# Design review: a nanobody against a Streptomyces Fic family toxin

## The site

How does a nanobody grip a surface whose nonpolar side chains are mostly short and have charged neighbours? This site combined helical alanines, valines and a methionine with glutamates, a tryptophan and adjoining loops. It belonged to the toxin component of a Fic family toxin-antitoxin system from an unclassified Streptomyces, and the sequence may represent a single domain. The structures and binding effects described here, however plausible, were computed and not measured.

Target sequence: MEPHIDVPWILEVAQAAGANDPAPDDYGVPVSAVARHRTELFEQPVYSGPYAKAAALVHTLGRCRWLERSNLAVAAATGVMYLEATGIAVKPTRDDAVALRDLLLDPTCTAAKIATLLRSWPTAS

Starting nanobody: QVQLVESGGALVQPGGSLRLSCAASGFTISSGFSRWYRQAPGKEREWVAGMYSAFGSISYEDSVKGRFTISRDDARNTVYLQMNSLKPEDTAVYYCNVLTLRSYWGQGTQVTVSS

Predicted starting complex, target first:
Amino acid sequence: MEPHIDVPWILEVAQAAGANDPAPDDYGVPVSAVARHRTELFEQPVYSGPYAKAAALVHTLGRCRWLERSNLAVAAATGVMYLEATGIAVKPTRDDAVALRDLLLDPTCTAAKIATLLRSWPTAS
Amino acid sequence: QVQLVESGGALVQPGGSLRLSCAASGFTISSGFSRWYRQAPGKEREWVAGMYSAFGSISYEDSVKGRFTISRDDARNTVYLQMNSLKPEDTAVYYCNVLTLRSYWGQGTQVTVSS
Repeated sequence: MEPHIDVPWILEVAQAAGANDPAPDDYGVPVSAVARHRTELFEQPVYSGPYAKAAALVHTLGRCRWLERSNLAVAAATGVMYLEATGIAVKPTRDDAVALRDLLLDPTCTAAKIATLLRSWPTAS
Repeated sequence: QVQLVESGGALVQPGGSLRLSCAASGFTISSGFSRWYRQAPGKEREWVAGMYSAFGSISYEDSVKGRFTISRDDARNTVYLQMNSLKPEDTAVYYCNVLTLRSYWGQGTQVTVSS
């Protein structure tokens, strides 16, 4: 069952995960992240499954600066919380979190690469 | 039925310790941000401590660093706040908050520190 997420929820994640309550300066980014992760082409999901959808959220929120600070942390938190809402309890290590940050900063970053990284994370059984 | 219930608030002398508990039912706390807030009489609610399950991130408001410890017991689905070296300025109603796809709040537990 696909969890329902929306812009108000992403703003709450930003408040929770962001350092010193960072102010949004581009609300178009979370709007686009919500739209992107559920988008379809020819009546088929472009991002099929929870990891691909989480990666679409992370990619948009982490690559398009929209908060005055903490964009990468908020992107990571959003992706993890999305996965957990789908029943996937990821348990990334500190090195896993650093790898995601480094990937988001890499000019060659794609949603597909993020999905591969998220799939590699250990999960709780 | 989804619920957060705080407990452990009490009257305690300065320098004392308390452990607050926040038990969740109807959802799993390991899937979100666990936070403690407090509200003193006549003041706005303020953030005290936060914990994000997936990354093991823990953070504290400056005035409680070194005295308060947030922790979690996944088997009991419970968040804790261990409060040591309590001061009169720690007197407040303490609220538990957990953010998952929704924001859940408890009703609060009163902590009073007085000599």

Numbering is sequential along each chain and follows no antibody scheme. In the starting model, the binder's CDR1 laid Phe33 across target Ala16, Ala17, Ala77 and Met81, while CDR2 set Ala54 and Phe55 against target Val80. CDR3 met the target's N-terminal region through Leu99, Thr100 and Leu101. Each mutant was made from the current lead, initially this design, and compared with it.

## The helical face and the Val80 patch

On this prediction, p.Phe33Ile with p.Leu101Tyr would make binding much weaker. Binder Phe33 had covered the target's alanines and Met81, and Leu101 had rested against target Pro3, Trp9 and Ala85. The mutant had no reliable pose. Trading a flat ring for a branched chain, or a leucine for a larger phenol, could each have spoiled the fit.

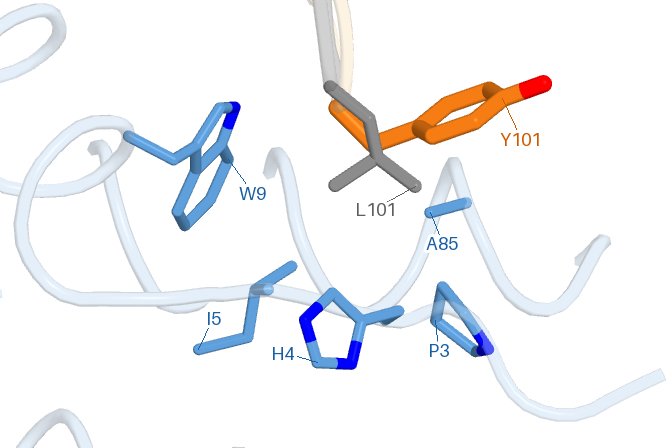
The p.Leu101Tyr edit near target Pro3, Trp9 and Ala85, with the old side chain gray, the new one orange and target residues blue. Here and below, any dashes link polar atoms that lie close in one sampled model; some don't hold up in repeat predictions, and the text doesn't count them.

Model output for p.Phe33Leu with p.Leu99Val: severely impaired binding. Binder Leu99 had lain against target Glu12, Val13 and Met81, sharing that methionine with Phe33. Both edits shrank a side chain without adding polarity, and the complex could no longer be placed with confidence. Hydrophobic character alone was apparently not enough.

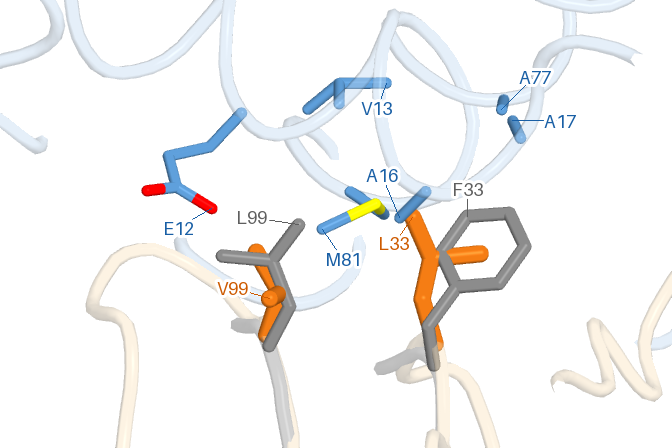
The p.Phe33Leu and p.Leu99Val edits among target Glu12, Val13, Ala16, Ala17, Ala77 and Met81.

Introducing p.Phe55Leu raised the predicted affinity, and this mutant became the current lead. Binder Phe55 had touched target Ala76, Val80, Pro92 and Ala97. Leucine kept the first two, gave up the others and reached Ala77. Elsewhere, binder Phe33 lost target Ala77 and Met81, and binder Ala54 lost target Val80. The contacts did not explain the gain, though leucine evidently suited this nonpolar patch.

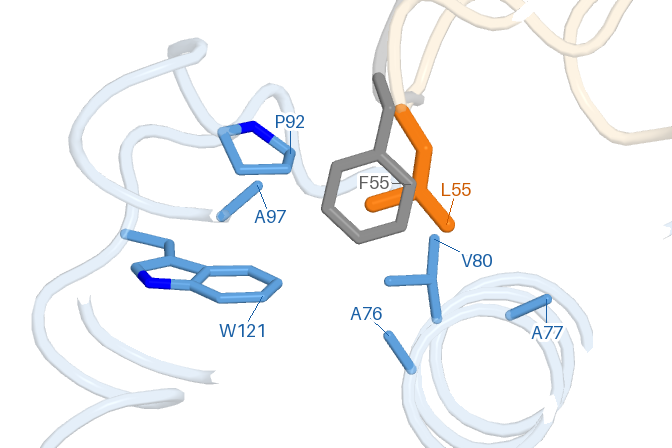
The p.Phe55Leu edit beside target Ala76, Ala77, Val80, Pro92 and Ala97.

## CDR3 against the N-terminal region

The single edit p.Leu99Lys was predicted to make binding far weaker, and it left no credible pose. Target Glu12 might seem to invite a positive charge, but the leucine had also contacted target Val13 and Met81. Burying an ammonium group beside those residues probably cost more than an ion pair could repay.

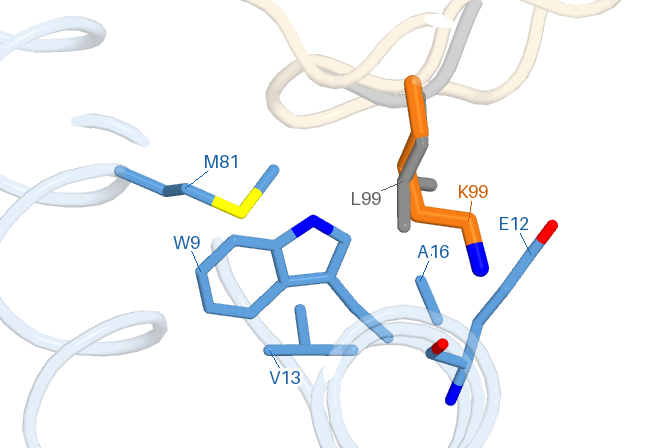
The p.Leu99Lys edit laid onto the earlier design's pose, near target Glu12, Val13 and Met81.

For p.Leu101Met with p.Ser103Tyr, the model returned greatly impaired binding. Binder Leu101 had fitted against target Pro3, Trp9 and Ala85, while Ser103 had hydrogen-bonded to target Glu12. No dependable pose remained. Methionine is more flexible than leucine, and tyrosine carries its hydroxyl much farther out than serine, so either could have been responsible.

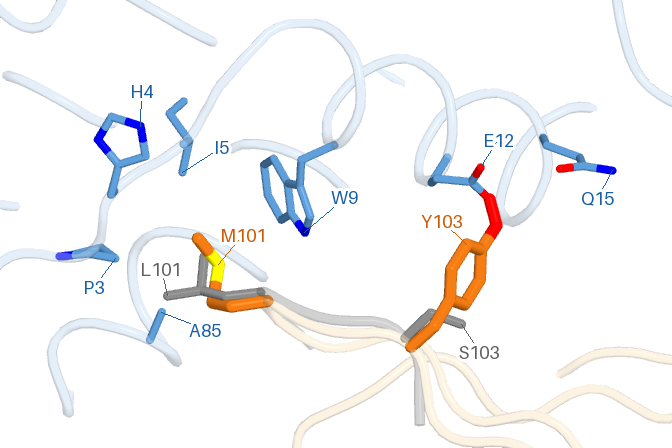
The p.Leu101Met and p.Ser103Tyr edits near target Pro3, Trp9, Glu12 and Ala85.

## Around Met81 and Glu84

Introducing p.Phe33Leu with p.Tyr52Leu lowered the predicted affinity. Binder Leu33 kept target Ala16 and Ala17 and added Met81. Binder Tyr52 had packed against target Val80 and Met81 and hydrogen-bonded to Glu84, whereas Leu52 reached only Ala77. Binder Leu101 also lost target Trp9. Poorer coverage from position 52 was a plausible cause, although the edits were not separated.

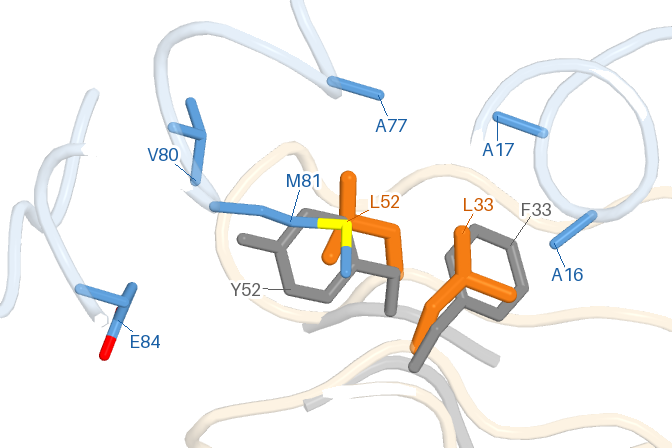
The p.Phe33Leu and p.Tyr52Leu edits near target Ala16, Ala17, Ala77, Val80, Met81 and Glu84.

On this prediction, p.Ser31Asn with p.Thr100Gly would make binding weaker. Binder Ser31 had only grazed target Glu84, while asparagine packed against it and formed a hydrogen bond. Gly100 kept threonine's backbone hydrogen bond to target Trp9, and binder Phe33 regained target Ala77 and Met81. These added contacts could not account for the decline. Glycine may have made CDR3 more costly to order.

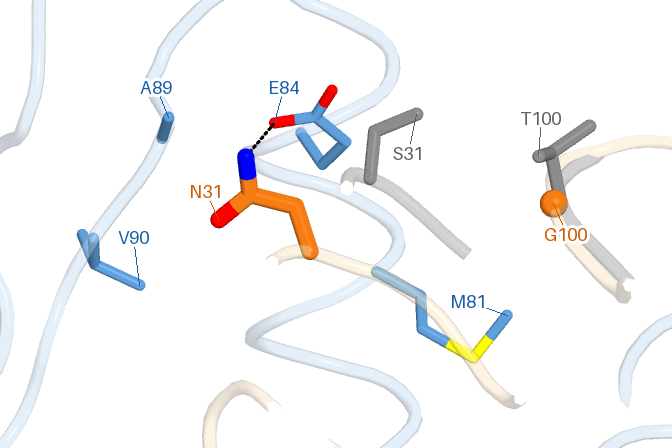
The p.Ser31Asn and p.Thr100Gly edits, with target Met81, Glu84, Ala89 and Val90.

Model output for p.Gly56Asp with p.Thr100Gln: improved binding. Both edits were carried into the current lead. Binder position 56 had no steady target contact before or after, and Gln100 retained the backbone bond to target Trp9.

The changes lay elsewhere. Binder Ser31 now packed against target Glu84, the Gly32 backbone hydrogen-bonded to it, and Phe33 recovered target Met81. Binder Tyr52 lost target Val80, and Leu55 lost target Ala76. An indirect reseating of the loops seemed likely, with neither edit creditable alone.

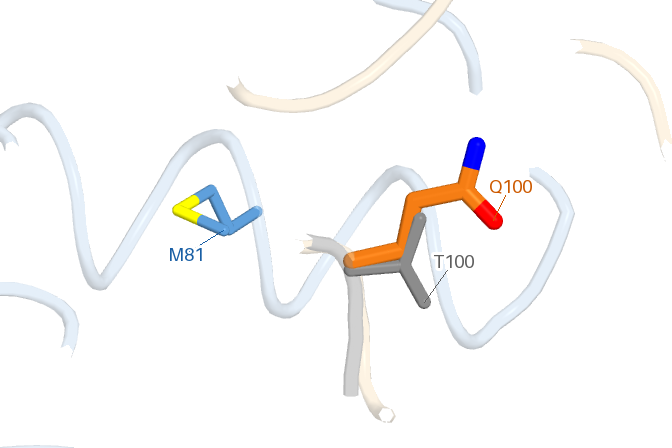
The p.Thr100Gln edit, with target Met81.

## The face from Pro3 to Ala17 and its neighbours

Introducing p.Phe33Val with p.Leu99Ile sharply lowered the predicted affinity and left the pose unresolved. Binder Phe33 had covered target Ala16, Ala17 and Met81, and Leu99 had met target Glu12, Val13 and Met81. Valine has far less reach than phenylalanine, and isoleucine branches closer to the backbone than leucine. Either change could have disrupted packing around the shared methionine.

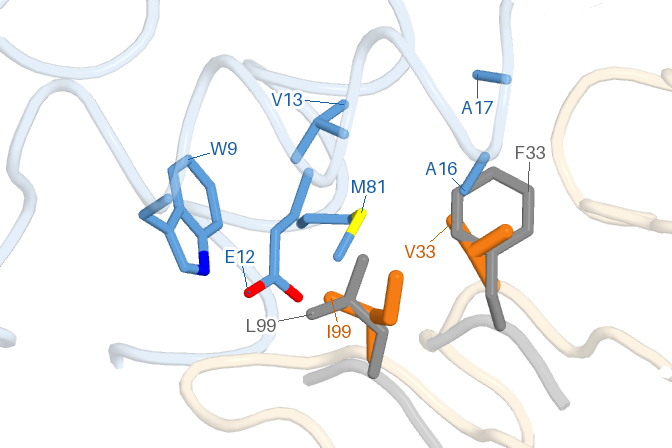
The p.Leu99Ile and p.Phe33Val edits among target Glu12, Val13, Ala16, Ala17 and Met81.

With p.Gly32Tyr and p.Leu101Val, binding was expected to be much weaker. Binder Gly32 had offered its backbone to target Glu84, and Leu101 had touched target Pro3 and Ala85. The mutant yielded no trustworthy pose. Tyrosine may have crowded a close backbone approach, or valine may have fallen short of the leucine's partners.

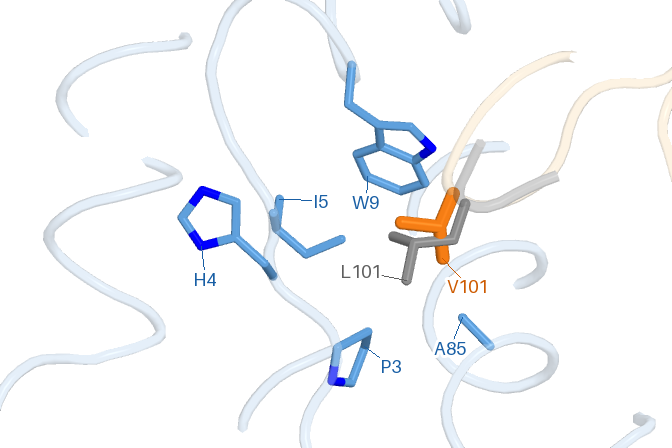
The p.Leu101Val edit near target Pro3, Trp9 and Ala85.

Model output for p.Phe33Asp alone: severely impaired binding, with no convincing placement of the binder. Target Ala16, Ala17 and Met81 had given the phenyl ring a nonpolar bed, and their side chains offered a carboxylate nothing in exchange for its water. This isolated edit supported keeping position 33 hydrophobic.

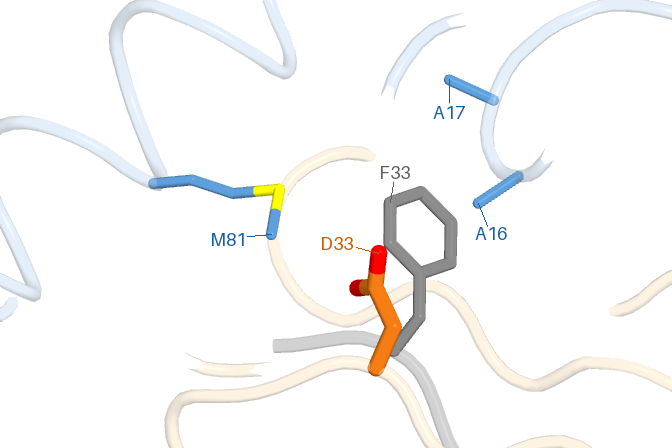
The p.Phe33Asp edit laid onto the earlier design's pose, facing target Ala16, Ala17 and Met81.

Introducing p.Leu55Ser with p.Leu99Lys greatly lowered the predicted affinity, and no pose could be assigned confidently. Serine removed the binder's nonpolar cover over target Ala77 and Val80, while lysine again replaced the leucine facing target Glu12, Val13 and Met81. Lys99 had already been enough to cause such a loss, so little could be learned about Ser55.

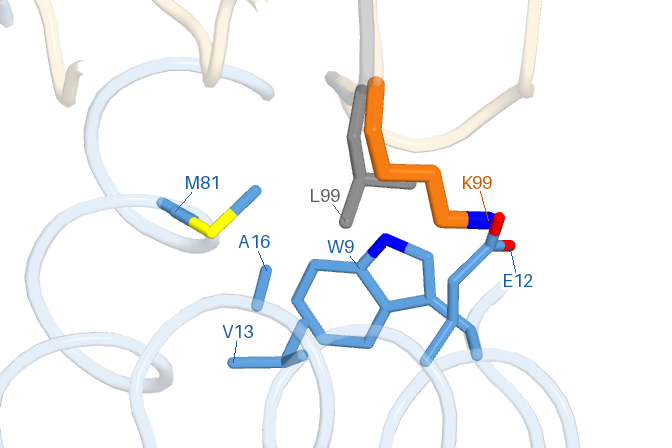
The p.Leu99Lys edit laid onto the earlier design's pose, beside target Glu12, Val13 and Met81.

On this prediction, p.Arg35Lys would make binding weaker. Binder Arg35 had formed a salt bridge with target Glu12 and packed against Ala16. Lysine kept the charge but lost the bridge and only brushed the alanine. Arginine's longer reach and broad, hydrogen-bonding guanidinium probably mattered more than charge alone.

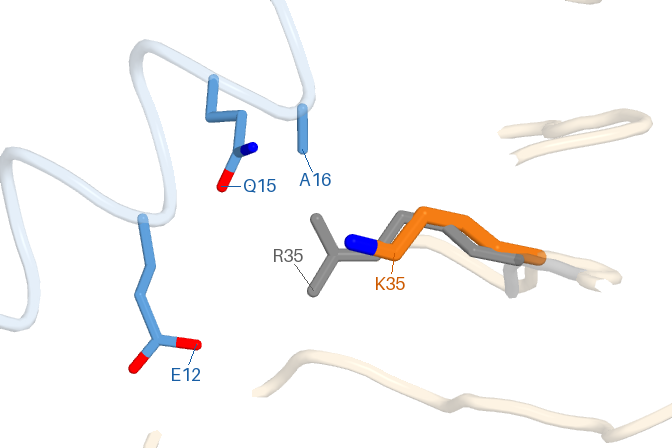
The p.Arg35Lys edit near target Glu12, Gln15 and Ala16.

The model gave greatly impaired binding for p.Leu101Phe with p.Ser103Arg. Binder Leu101 had contacted target Pro3 and Ala85, and Ser103 had hydrogen-bonded to target Glu12. Arginine could in principle pair with that glutamate, but no reliable pose emerged. One or both larger side chains may have lacked room.

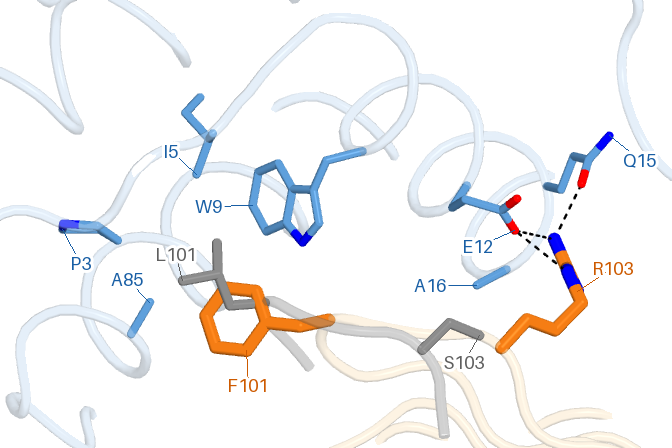
The p.Leu101Phe and p.Ser103Arg edits near target Pro3, Trp9, Glu12 and Ala85.

Introducing p.Leu99His with p.Gln100Phe cut the predicted affinity steeply and left the binding mode uncertain. Histidine put a polar ring where binder Leu99 had met target Glu12, Val13 and Met81. Binder Gln100 had bonded to target Trp9 through its backbone, which phenylalanine could in principle also do. Position 99 was therefore the likelier culprit, though the new phenyl ring could not be cleared.

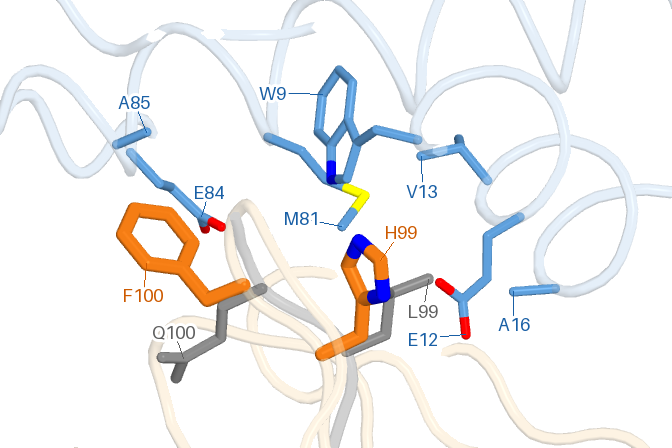
The p.Leu99His and p.Gln100Phe edits laid onto the earlier design's pose, near target Trp9, Glu12, Val13 and Met81.

On this prediction, p.Arg35Trp with p.Leu99Glu would make binding far weaker. Tryptophan could not reproduce the salt bridge from binder Arg35 to target Glu12. Glutamate at binder position 99 would bring a like charge toward that same residue, beside the nonpolar target Val13 and Met81. Both effects were inferences, since the model found no dependable pose.

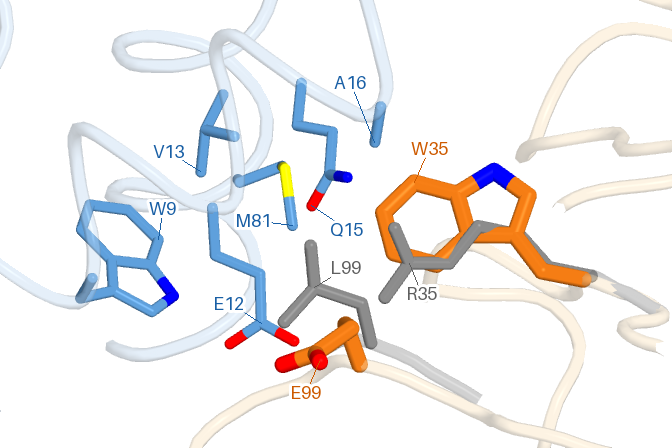
The p.Arg35Trp and p.Leu99Glu edits laid onto the earlier design's pose, near target Glu12, Val13, Ala16 and Met81.

## CDR2 and the Pro92 loop

Model output for p.Tyr52Phe with p.Leu55Phe: improved binding, and the pair entered the current lead. Binder Tyr52 had contacted target Met81 and hydrogen-bonded to Glu84. Phe52 gave up that bond and lay across target Ala77, Val80 and Met81. Binder Leu55 had touched target Ala77 and Val80, whereas the restored Phe55 reached Ala76, Val80, Pro92, Ala97 and Trp121 and formed a backbone-to-backbone hydrogen bond with Pro92.

Binder Ser53 now hydrogen-bonded to target Glu84, and Ala54 regained target Val80. Binder Arg35 exchanged its salt bridge for a hydrogen bond to target Gln15, Leu99 lost target Val13, and Ser103 released target Glu12. Since leucine had earlier outperformed phenylalanine at position 55, the ring's value probably depended on its neighbours, perhaps Phe52. Neither edit was tested alone in this background.

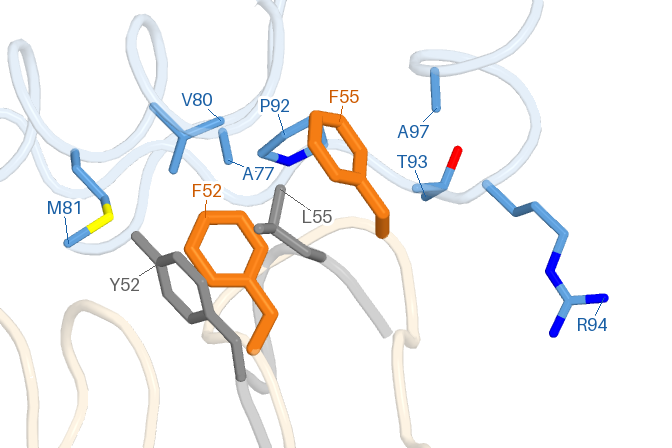
The p.Leu55Phe and p.Tyr52Phe edits near target Ala77, Val80, Met81, Pro92 and Ala97.

Introducing p.Ser30Thr with p.Asp56Glu kept the predicted affinity about the same, so the current lead stood. Binder Thr30, like serine, only skimmed target Glu84 and Lys91. Binder Asp56 had made slight contact with target Thr93 and Arg94, while glutamate packed against both and formed backbone-mediated hydrogen bonds with Arg94. These contacts brought no net gain, perhaps because water competed well at this edge.

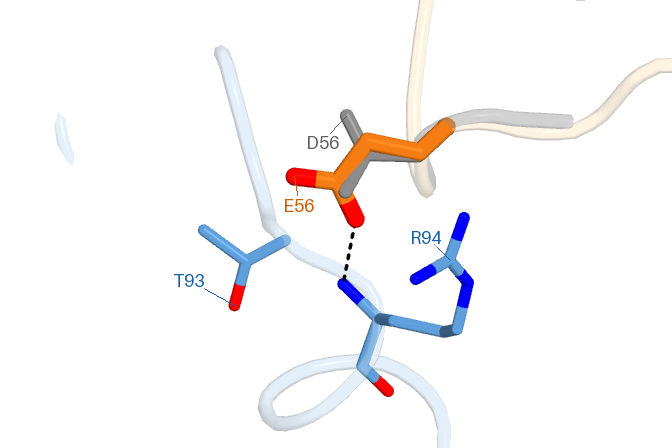
The p.Asp56Glu edit beside target Thr93 and Arg94.

## What this target wants from a binder

The best design carried p.Tyr52Phe, p.Gly56Asp and p.Thr100Gln, with position 55 back at its original phenylalanine. Its interface was modelled confidently, and its predicted binding was far better than that of the starting nanobody.

Final nanobody: QVQLVESGGALVQPGGSLRLSCAASGFTISSGFSRWYRQAPGKEREWVAGMFSAFDSISYEDSVKGRFTISRDDARNTVYLQMNSLKPEDTAVYYCNVLQLRSYWGQGTQVTVSS

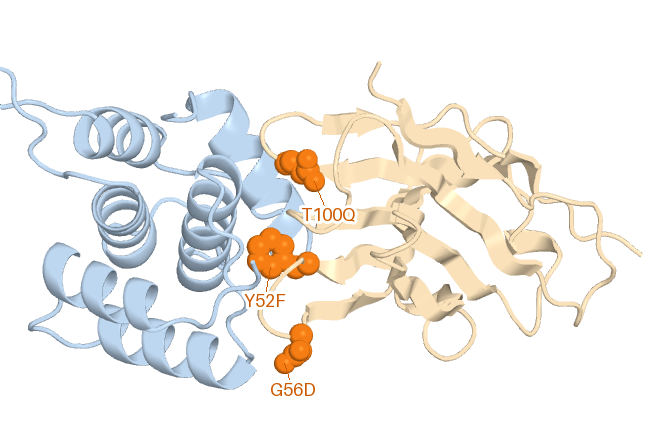
The whole final complex, with the target pale blue, the binder pale orange and the side chains that differ from the start as orange spheres.

The predictions favored broad nonpolar coverage of the target's helices. Binder Phe33 covered target Ala16, Ala17, Ala77 and Met81, Phe52 spanned Ala77, Val80 and Met81, and Phe55 extended toward Pro92 and Trp121. Leucine was a context-dependent alternative at position 55. In CDR3, the models favored binder Leu99 against target Glu12 and Met81, and Leu101 against target Trp9 and Ala85. Every mutant that altered either leucine lost its pose, although only Lys99 was tested alone.

Among the polar positions, the predictions favored arginine over lysine at binder position 35. The best design met target Glu84 with binder Ser31, Ser53 and the Gly32 backbone. Position 100 bonded to target Trp9 through its backbone with threonine, glycine or glutamine, and the favored combination paired Gln100 with Asp56.

The predictions argued against putting charge at binder positions 33 or 99, and against assuming that one hydrophobic residue can stand in for another. They also gave no reason to pursue extra hydrogen bonds at the rim at the expense of a well-fitted nonpolar centre.